Scientist: How does a binder cover a helical patch of alanine, phenylalanine and methionine while accommodating the lysine and arginines around it? Our target is a MoxR-like ATPase from Bacteroidota, and the binder is a nanobody.

Target sequence: MVSKIIVEQHLLKYIAELIVATRSNRFLYLGASPRASISILKASKAFAAMAGRDFVTPEDIKRAVTPVLHHRVIVTPEREMEGVTSKQIINQIIETVEIPR

Starting nanobody: QVQLVESGGGVVQTGDSLMLSCTVSGHTFSILAAGWFRQTPRKQREFVAAIMWINDSTIYGNSVKGRFTVSRDNAKNMVYLRMNSLKPEDTAVYFCAVVVDISDDDDDDGVEMYWGQGTQVTVSS

In silico complex, binder last:
């Protein structure tokens, strides 16, 4: 079902850039593995299907990122002691990373 | 591994209200989103409504906006569709669908979508 959903190349790049951003973020001791991109893609396709579409939009990806990634990253001990959560950091990454053209 | 059971369908009259329920059960999962679709024999499956589990944001199909409300009960793993001001055009088999993140044992295969078997809603003139 969801495997038939169209994903344009620039959106695949967007997912990759989100993963790279988690791996280079100074607030994360451990960023998301490249395998997490598969889960984001699957969730994005599922959200598109649930909206009656046969294609993924940037909004589908943005909706998928935090729920998929928040348990797949580790916050630095210093930021964790300050009460910073993985959800907060991932939301900031979503706001910062631009969708490739 | 994940099972969905719809209930609450039946025969009602134009203008009536009806509430559908969907119970999501199975081993170790986290729900990401849930929704409702409907199908008539002559048409492809139509999106009705969806709700995002993390923030309760909702999406509605144009034909049901303002009349139907999707909601959920996180503690019971249930999703609901309240249908108001029903019309004969709403007659269909209604399907529940859910997007889940399954088991921590294998993160690569963690996200899946499941469908229920459907419940018939018939709206008489």
């Amino acid at each position: 079902m969801v495997s038939k959903i169209i994903v344009e190349q620039h959106l695949l790049k967007y997912i990759a850039e989100l993963i790279v951003a988690t791996r280079s973020n100074r607030f994360l001791y451990l960023g998301a593995s490249p395998r997490a991109s598969i889960s984001i893609l699957k969730a994005s396709k599922a959200f598109a299907a649930m909206a009656g579409r046969d294609f993924v939009t940037p909004e589908d990806i943005k909706r998928a990122v935090t729920p998929v990634l928040h348990h797949r990253v580790i916050v630095t001990p210093e930021r964790e002691m300050e009460g910073v959560t993985s959800k907060q950091i991932i939301n900031q990454i979503i706001e910062t990373v631009e969708i490739p053209r | 591994q994940v099972q969905l059971v719809e209930s609450g369908g039946g025969v009602v009259q134009t203008g009536d209200s009806l509430m559908l329920s969907c119970t999501v059960s199975g081993h170790t999962f986290s729900i990401l989103a849930a929704g409702w679709f409907r199908q008539t024999p002559r048409k492809q499956r139509e999106f009705v409504a969806a709700i995002m589990w993390i923030n309760d944001s909702t999406i509605y199909g144009n034909s049901v906006k303002g009349r139907f409300t999707v909601s959920r009960d996180n503690a019971k793993n249930m999703v609901y569709l309240r249908m108001n001001s029903l019309k004969p055009e709403d007659t269909a088999v209604y399907f529940c669908a859910v997007v889940v993140d399954i088991s921590d044992d294998d993160d690569d295969d963690g996200v899946e979508m499941y469908w229920g078997q459907g419940t018939q809603v018939t709206v008489s003139s």

Colleague: Every structure and binding effect here is computed, not measured. Numbering runs sequentially along each chain, without an antibody scheme. Each step edits the parent sequence, the best nanobody so far.

Scientist: What does L32I do in CDR1?

Colleague: It is predicted to destabilize the complex. Leu32 grazes target Ala43, Phe47, Pro67 and Val68, whereas Ile32 rests against Lys42 and Ala46 in a shifted pose. Leucine stays.

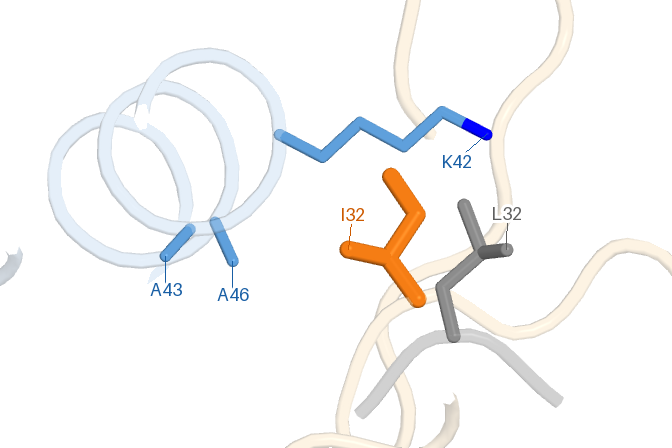
L32I near target Lys42, Ala43 and Ala46, with the old side chain gray, the new orange and target residues blue. The close-ups each come from a single predicted structure, whose polar contacts are dashed; the discussion ignores those that don't recur across predictions.

Scientist: And L32Y+D108W, in CDR1 and CDR3?

Colleague: The predicted effect is negative. Tyr32 packs against the four residues leucine grazes, and Trp108 adds target Ala36 to the existing Arg35 contact. The fuller packing leaves the loss unexplained.

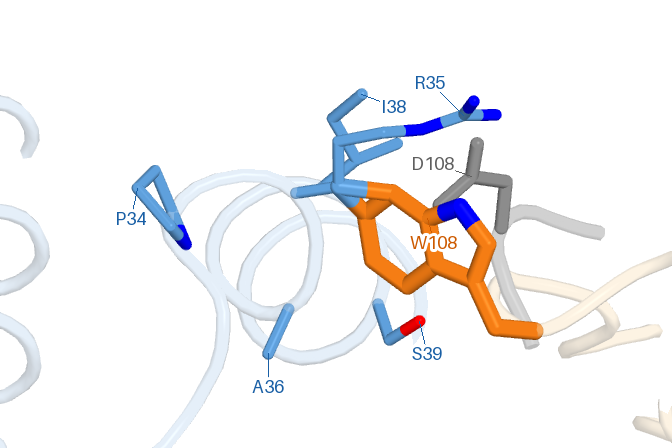
D108W with target Arg35, Ala36 and their neighbors.

Scientist: What about D101E in CDR3?

Colleague: It is predicted to destabilize the complex. Asp101 hydrogen-bonds to target His71 and forms a salt bridge with Arg72. Glu101 pairs with target Lys42 instead as the pose moves, suggesting that reach matters even when charge is preserved.

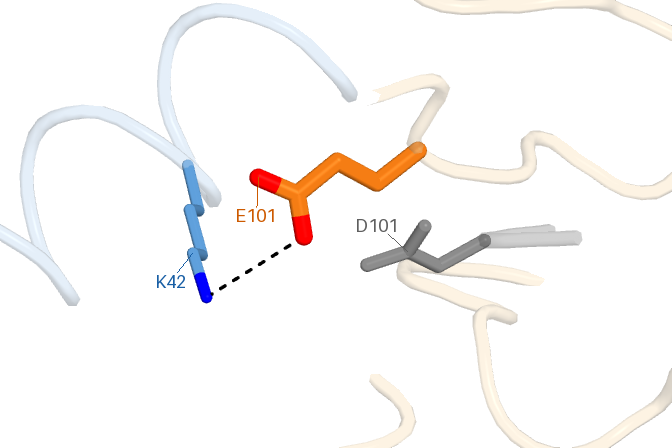
D101E beside target Lys42, with the old binder overlaid on the new pose.

Scientist: How does G35S+D109E fare?

Colleague: The prediction is negative. In CDR1, Ser35 only brushes target Met50, as glycine does. In CDR3, position 109 trades a faint contact with target Lys42 for a backbone hydrogen bond to Lys4. The pose shifts, and neither edit can be blamed separately.

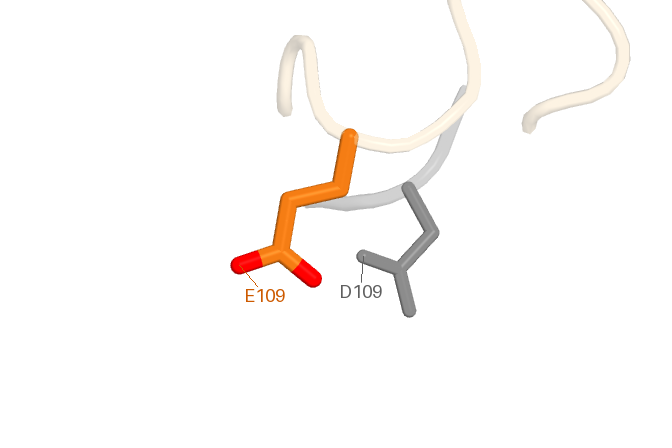
D109E, with the old binder overlaid on the new pose.

Scientist: And V99S in CDR3?

Colleague: It is predicted to destabilize the complex greatly. Val99 sits against target Ala46, Phe47 and Met50, while the variant has no reliable pose. A small, polar serine probably covers this nonpolar surface poorly.

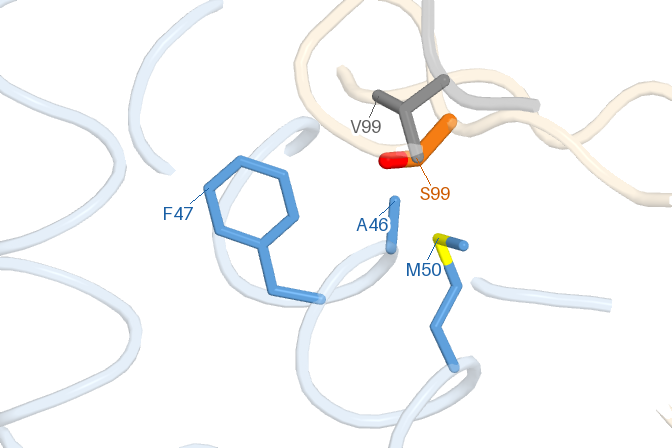
V99S overlaid on the parent pose, with target Ala46, Phe47 and Met50.

Scientist: What comes of G35R+I54W?

Colleague: A large negative effect is predicted. Gly35 lies at the edge of target Met50, and Ile54 in CDR2 meets target Pro67. With both enlarged, no dependable pose emerges. Crowding is plausible, but either edit could cause it.

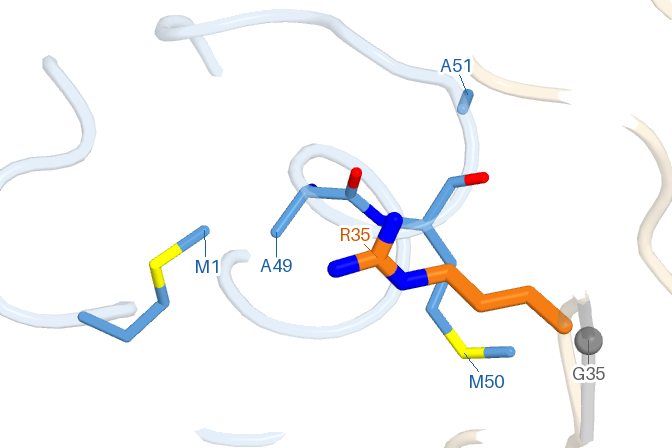
G35R overlaid on the parent pose, near target Met1, Ala49, Met50 and Ala51.

Scientist: What about W53D in CDR2?

Colleague: It is predicted to stabilize the complex and enters the parent sequence. Trp53 has no consistent partner, whereas Asp53 forms a salt bridge with target Arg63. The pose shifts, bringing binder Phe47 against target Gly52, and binder Met52 against target Met50 and Ala51. Pairing a charge at the rim may help seat the neighboring nonpolar residues.

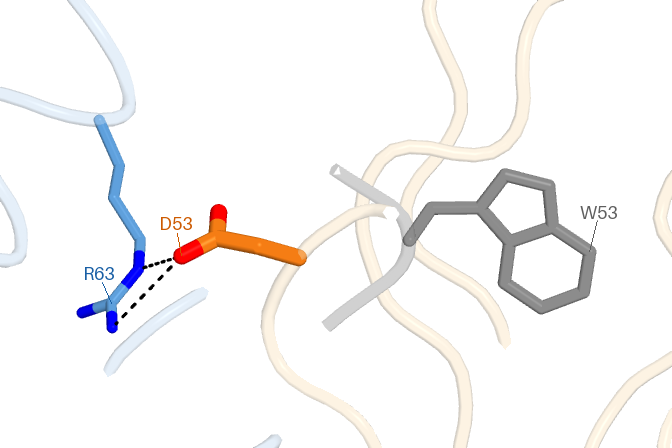
W53D beside target Arg63, with the old binder overlaid on the new pose.

Scientist: And A34M in CDR1?

Colleague: Its predicted effect is negative. Met34, like alanine, only skims target Met50. The pose changes, costing the Asp53 salt bridge and the contacts of Ala33 with target Phe47 and Met52 with target Ala51.

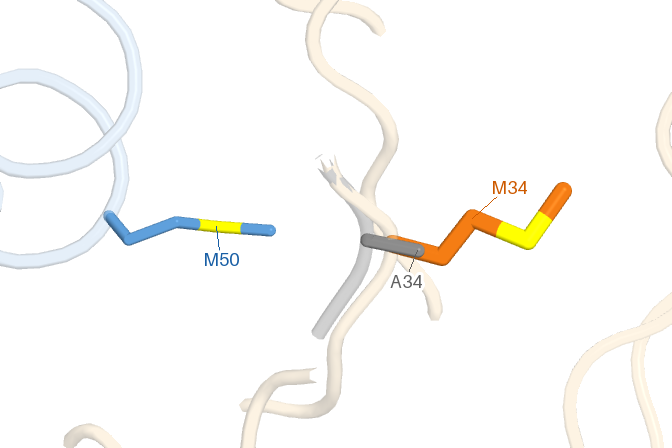
A34M near target Met50, with the old binder overlaid on the new pose.

Scientist: What does A34P do there?

Colleague: It too is predicted to destabilize the complex. Pro34 remains marginal to target Met50. Despite gains elsewhere, the altered pose separates Leu32 and Ala33 from target Phe47. Both replacements suggest that Ala34 helps position its neighbors.

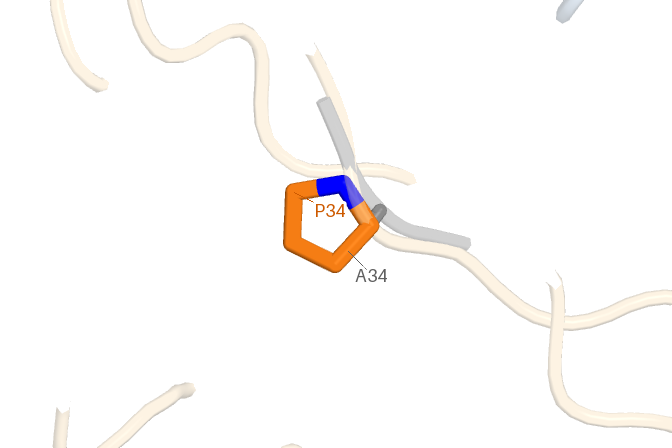
A34P, with the old binder overlaid on the new pose.

Scientist: How about E112N in CDR3?

Colleague: The predicted effect is strongly negative. Glu112 pairs with target Lys42, but neutral Asn112 finds no lasting partner. The binder shifts, also losing the Asp53 salt bridge and Val99's contact with target Phe47, so this charge may help orient it.

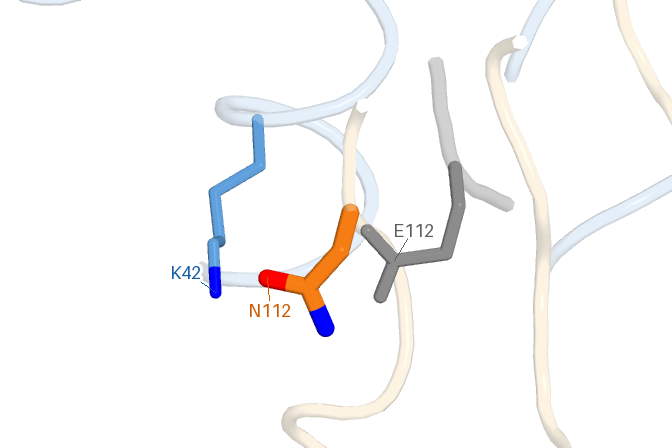
E112N beside target Lys42.

Scientist: And V98P, in the same loop?

Colleague: The complex is predicted to be destabilized. Val98's light touch on target Met50 disappears. Asp101 and Val111 gain contacts, but Leu32 leaves target Phe47, and binder Phe47 leaves target Ala51 and Gly52. Proline may distort the backbone at the loop's base.

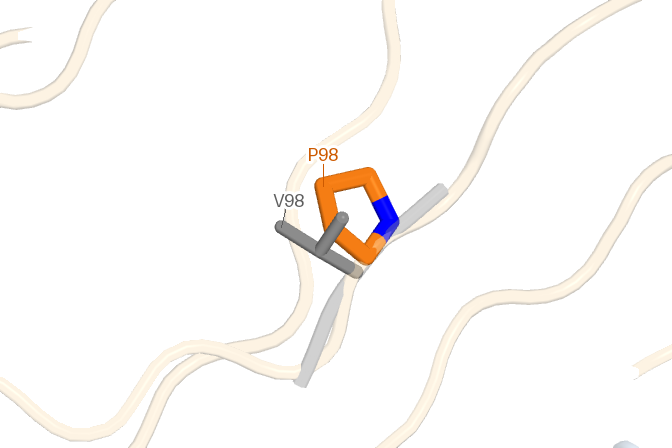
V98P, with the old binder overlaid on the new pose.

Scientist: What happens with A33I+D107F?

Colleague: The pair is predicted to destabilize the complex severely. Ala33 in CDR1 rests on target Phe47, and Asp107 in CDR3 hardly reaches target Arg72. The variant cannot be placed confidently; added bulk or lost charge could be responsible.

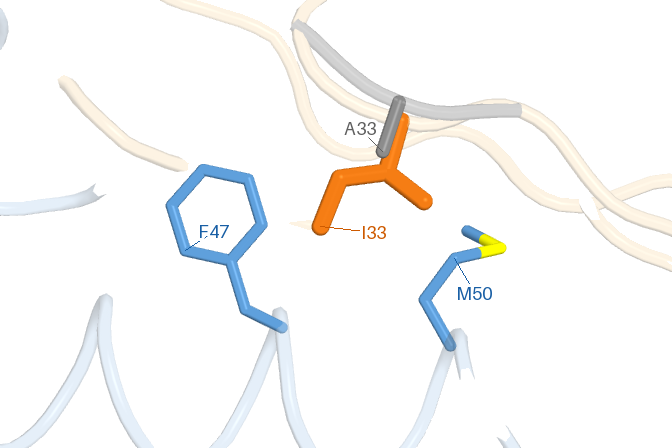
A33I overlaid on the parent pose, with target Phe47 and Met50.

Scientist: What about V99L?

Colleague: The prediction is strongly negative. Leu99 keeps target Ala46 and Phe47 but exchanges Met50 for Ala43. Some contacts appear elsewhere, while the Asp53 salt bridge and Asp109's hydrogen bond to target Ser39 vanish. Being hydrophobic is apparently insufficient here.

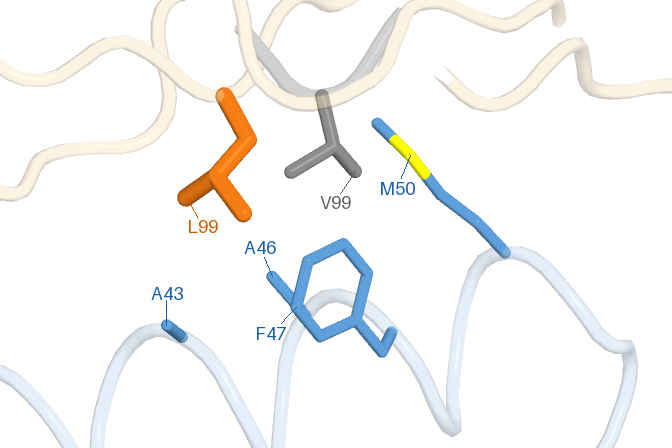
V99L among target Ala43, Ala46, Phe47 and Met50.

Scientist: And V111N in CDR3?

Colleague: It is predicted to destabilize the complex sharply. Val111 now lies against target Ala43, Pro67 and Val68, and the variant yields no trustworthy pose. Burying an amide there probably sacrifices hydrogen bonds to water without replacing them.

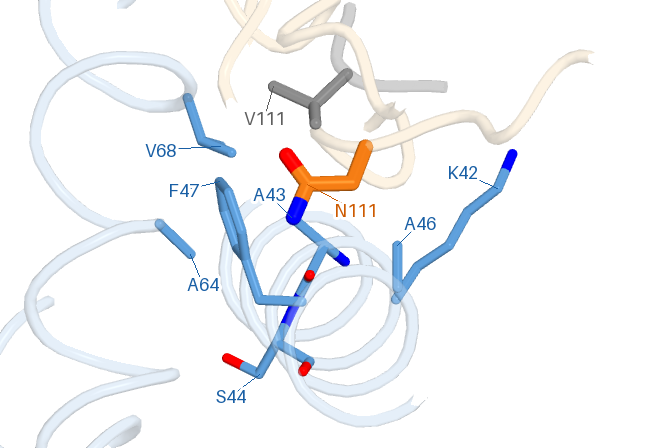
V111N overlaid on the parent pose, with target residues including Ala43 and Val68.

Scientist: How does V99I+V111I fare?

Colleague: The predicted effect is positive, and both edits join the parent sequence. Ile99 retains target Ala46, Phe47 and Met50, while Ile111 keeps target Ala43 and Pro67 but not Val68. Ala97 gains target Met50, and Met113 loses target Ala46. Unlike serine or leucine, isoleucine shares valine's branching at the beta carbon, which may suit position 99, though neither edit is isolated.

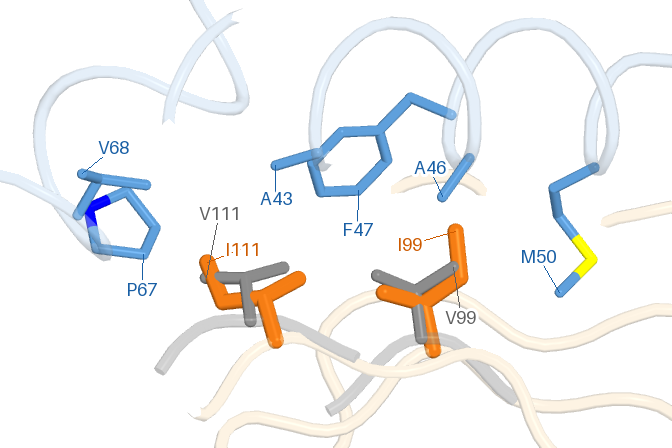
V99I+V111I with target Ala43, Ala46, Phe47, Met50, Pro67 and Val68.

Scientist: And A97Y+D109A, both in CDR3?

Colleague: They are predicted to destabilize the complex greatly. Ala97 abuts target Met50, and Asp109 lightly contacts target Ser39, Lys42 and Arg72. The variant's placement is uncertain. Tyrosine may not fit, or losing an acid near basic residues may hurt.

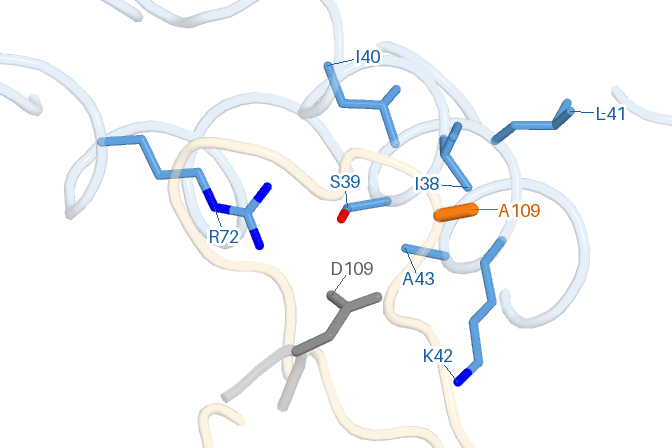
D109A overlaid on the parent pose, with target residues including Ser39, Lys42 and Arg72.

Scientist: What does D53S do?

Colleague: Its predicted effect is large and negative. Asp53 only grazes target Arg63 in this parent sequence, and Ser53 has no regular partner. As the pose moves, Ile54 gains target Pro67, Leu32 loses it, and Met52 leaves target Met50 and Ala51. Aspartate outperforms both tryptophan and serine, so its charge probably matters even without a steady salt bridge.

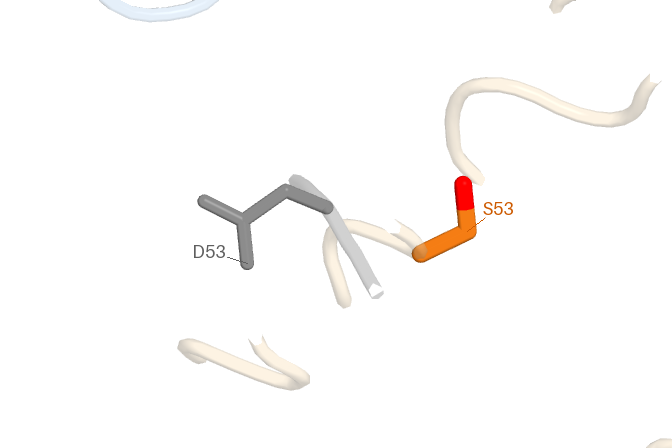
D53S, with the old binder overlaid on the new pose.

Scientist: And A33S in CDR1?

Colleague: It is predicted to stabilize the complex and is kept. Ser33 retains target Phe47 and adds Met50, while binder Met113 gains target Ala46 and Ala49. A small increase in size may improve the fit; no hydrogen bond is evident to explain it.

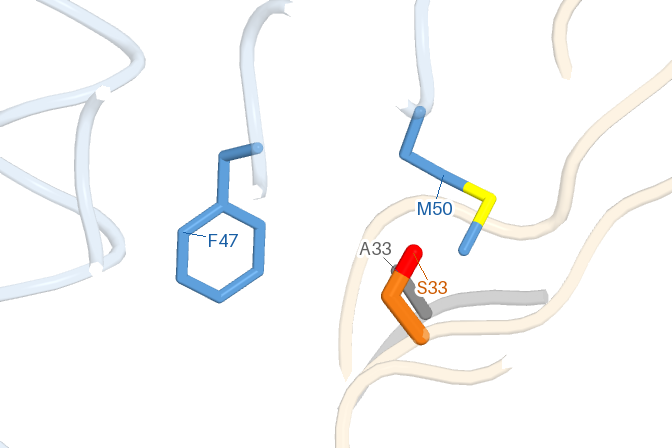
A33S beside target Phe47 and Met50.

Scientist: Which design is best overall?

Colleague: The one carrying A33S+W53D+V99I+V111I. Its interface is confidently modelled, and its complex is predicted to be far more stable than the starting one.

Final nanobody: QVQLVESGGGVVQTGDSLMLSCTVSGHTFSILSAGWFRQTPRKQREFVAAIMDINDSTIYGNSVKGRFTVSRDNAKNMVYLRMNSLKPEDTAVYFCAVIVDISDDDDDDGIEMYWGQGTQVTVSS

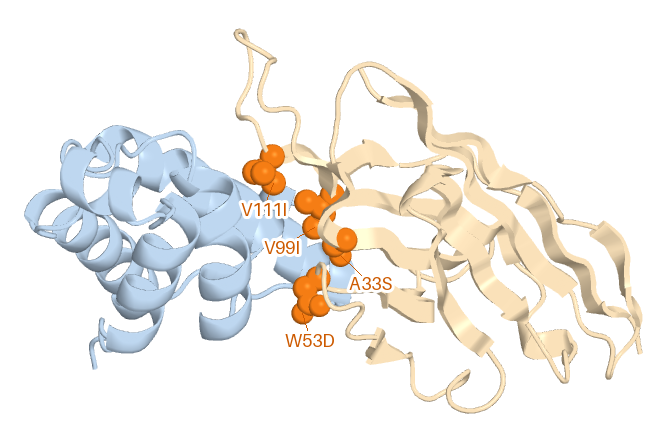
The final complex, with the target pale blue, the binder pale orange and the edited side chains as orange spheres.

Scientist: So what does this target want from a binder?

Colleague: The predictions favor closely fitted nonpolar cover. Binder Ile99 covers target Ala46, Phe47 and Met50, supported by Leu32, Met52, Met113 and framework Phe37, while Ile111 covers target Ala43 and Pro67. Small side chains are preferred at binder positions 33 and 34, and possibly 35 and 97.

Around that patch they favor acids, especially Asp53 facing target Arg63. Aspartate beats glutamate at binder position 101, and Glu112 is worth retaining, although Asp109 is the partner of target Lys42 in the final model. They disfavor serine or leucine at binder position 99, asparagine at 111, proline at 34 or 98, and removing the charge at 53 or 112. Every step introducing an aromatic residue also fares worse, though always alongside another edit.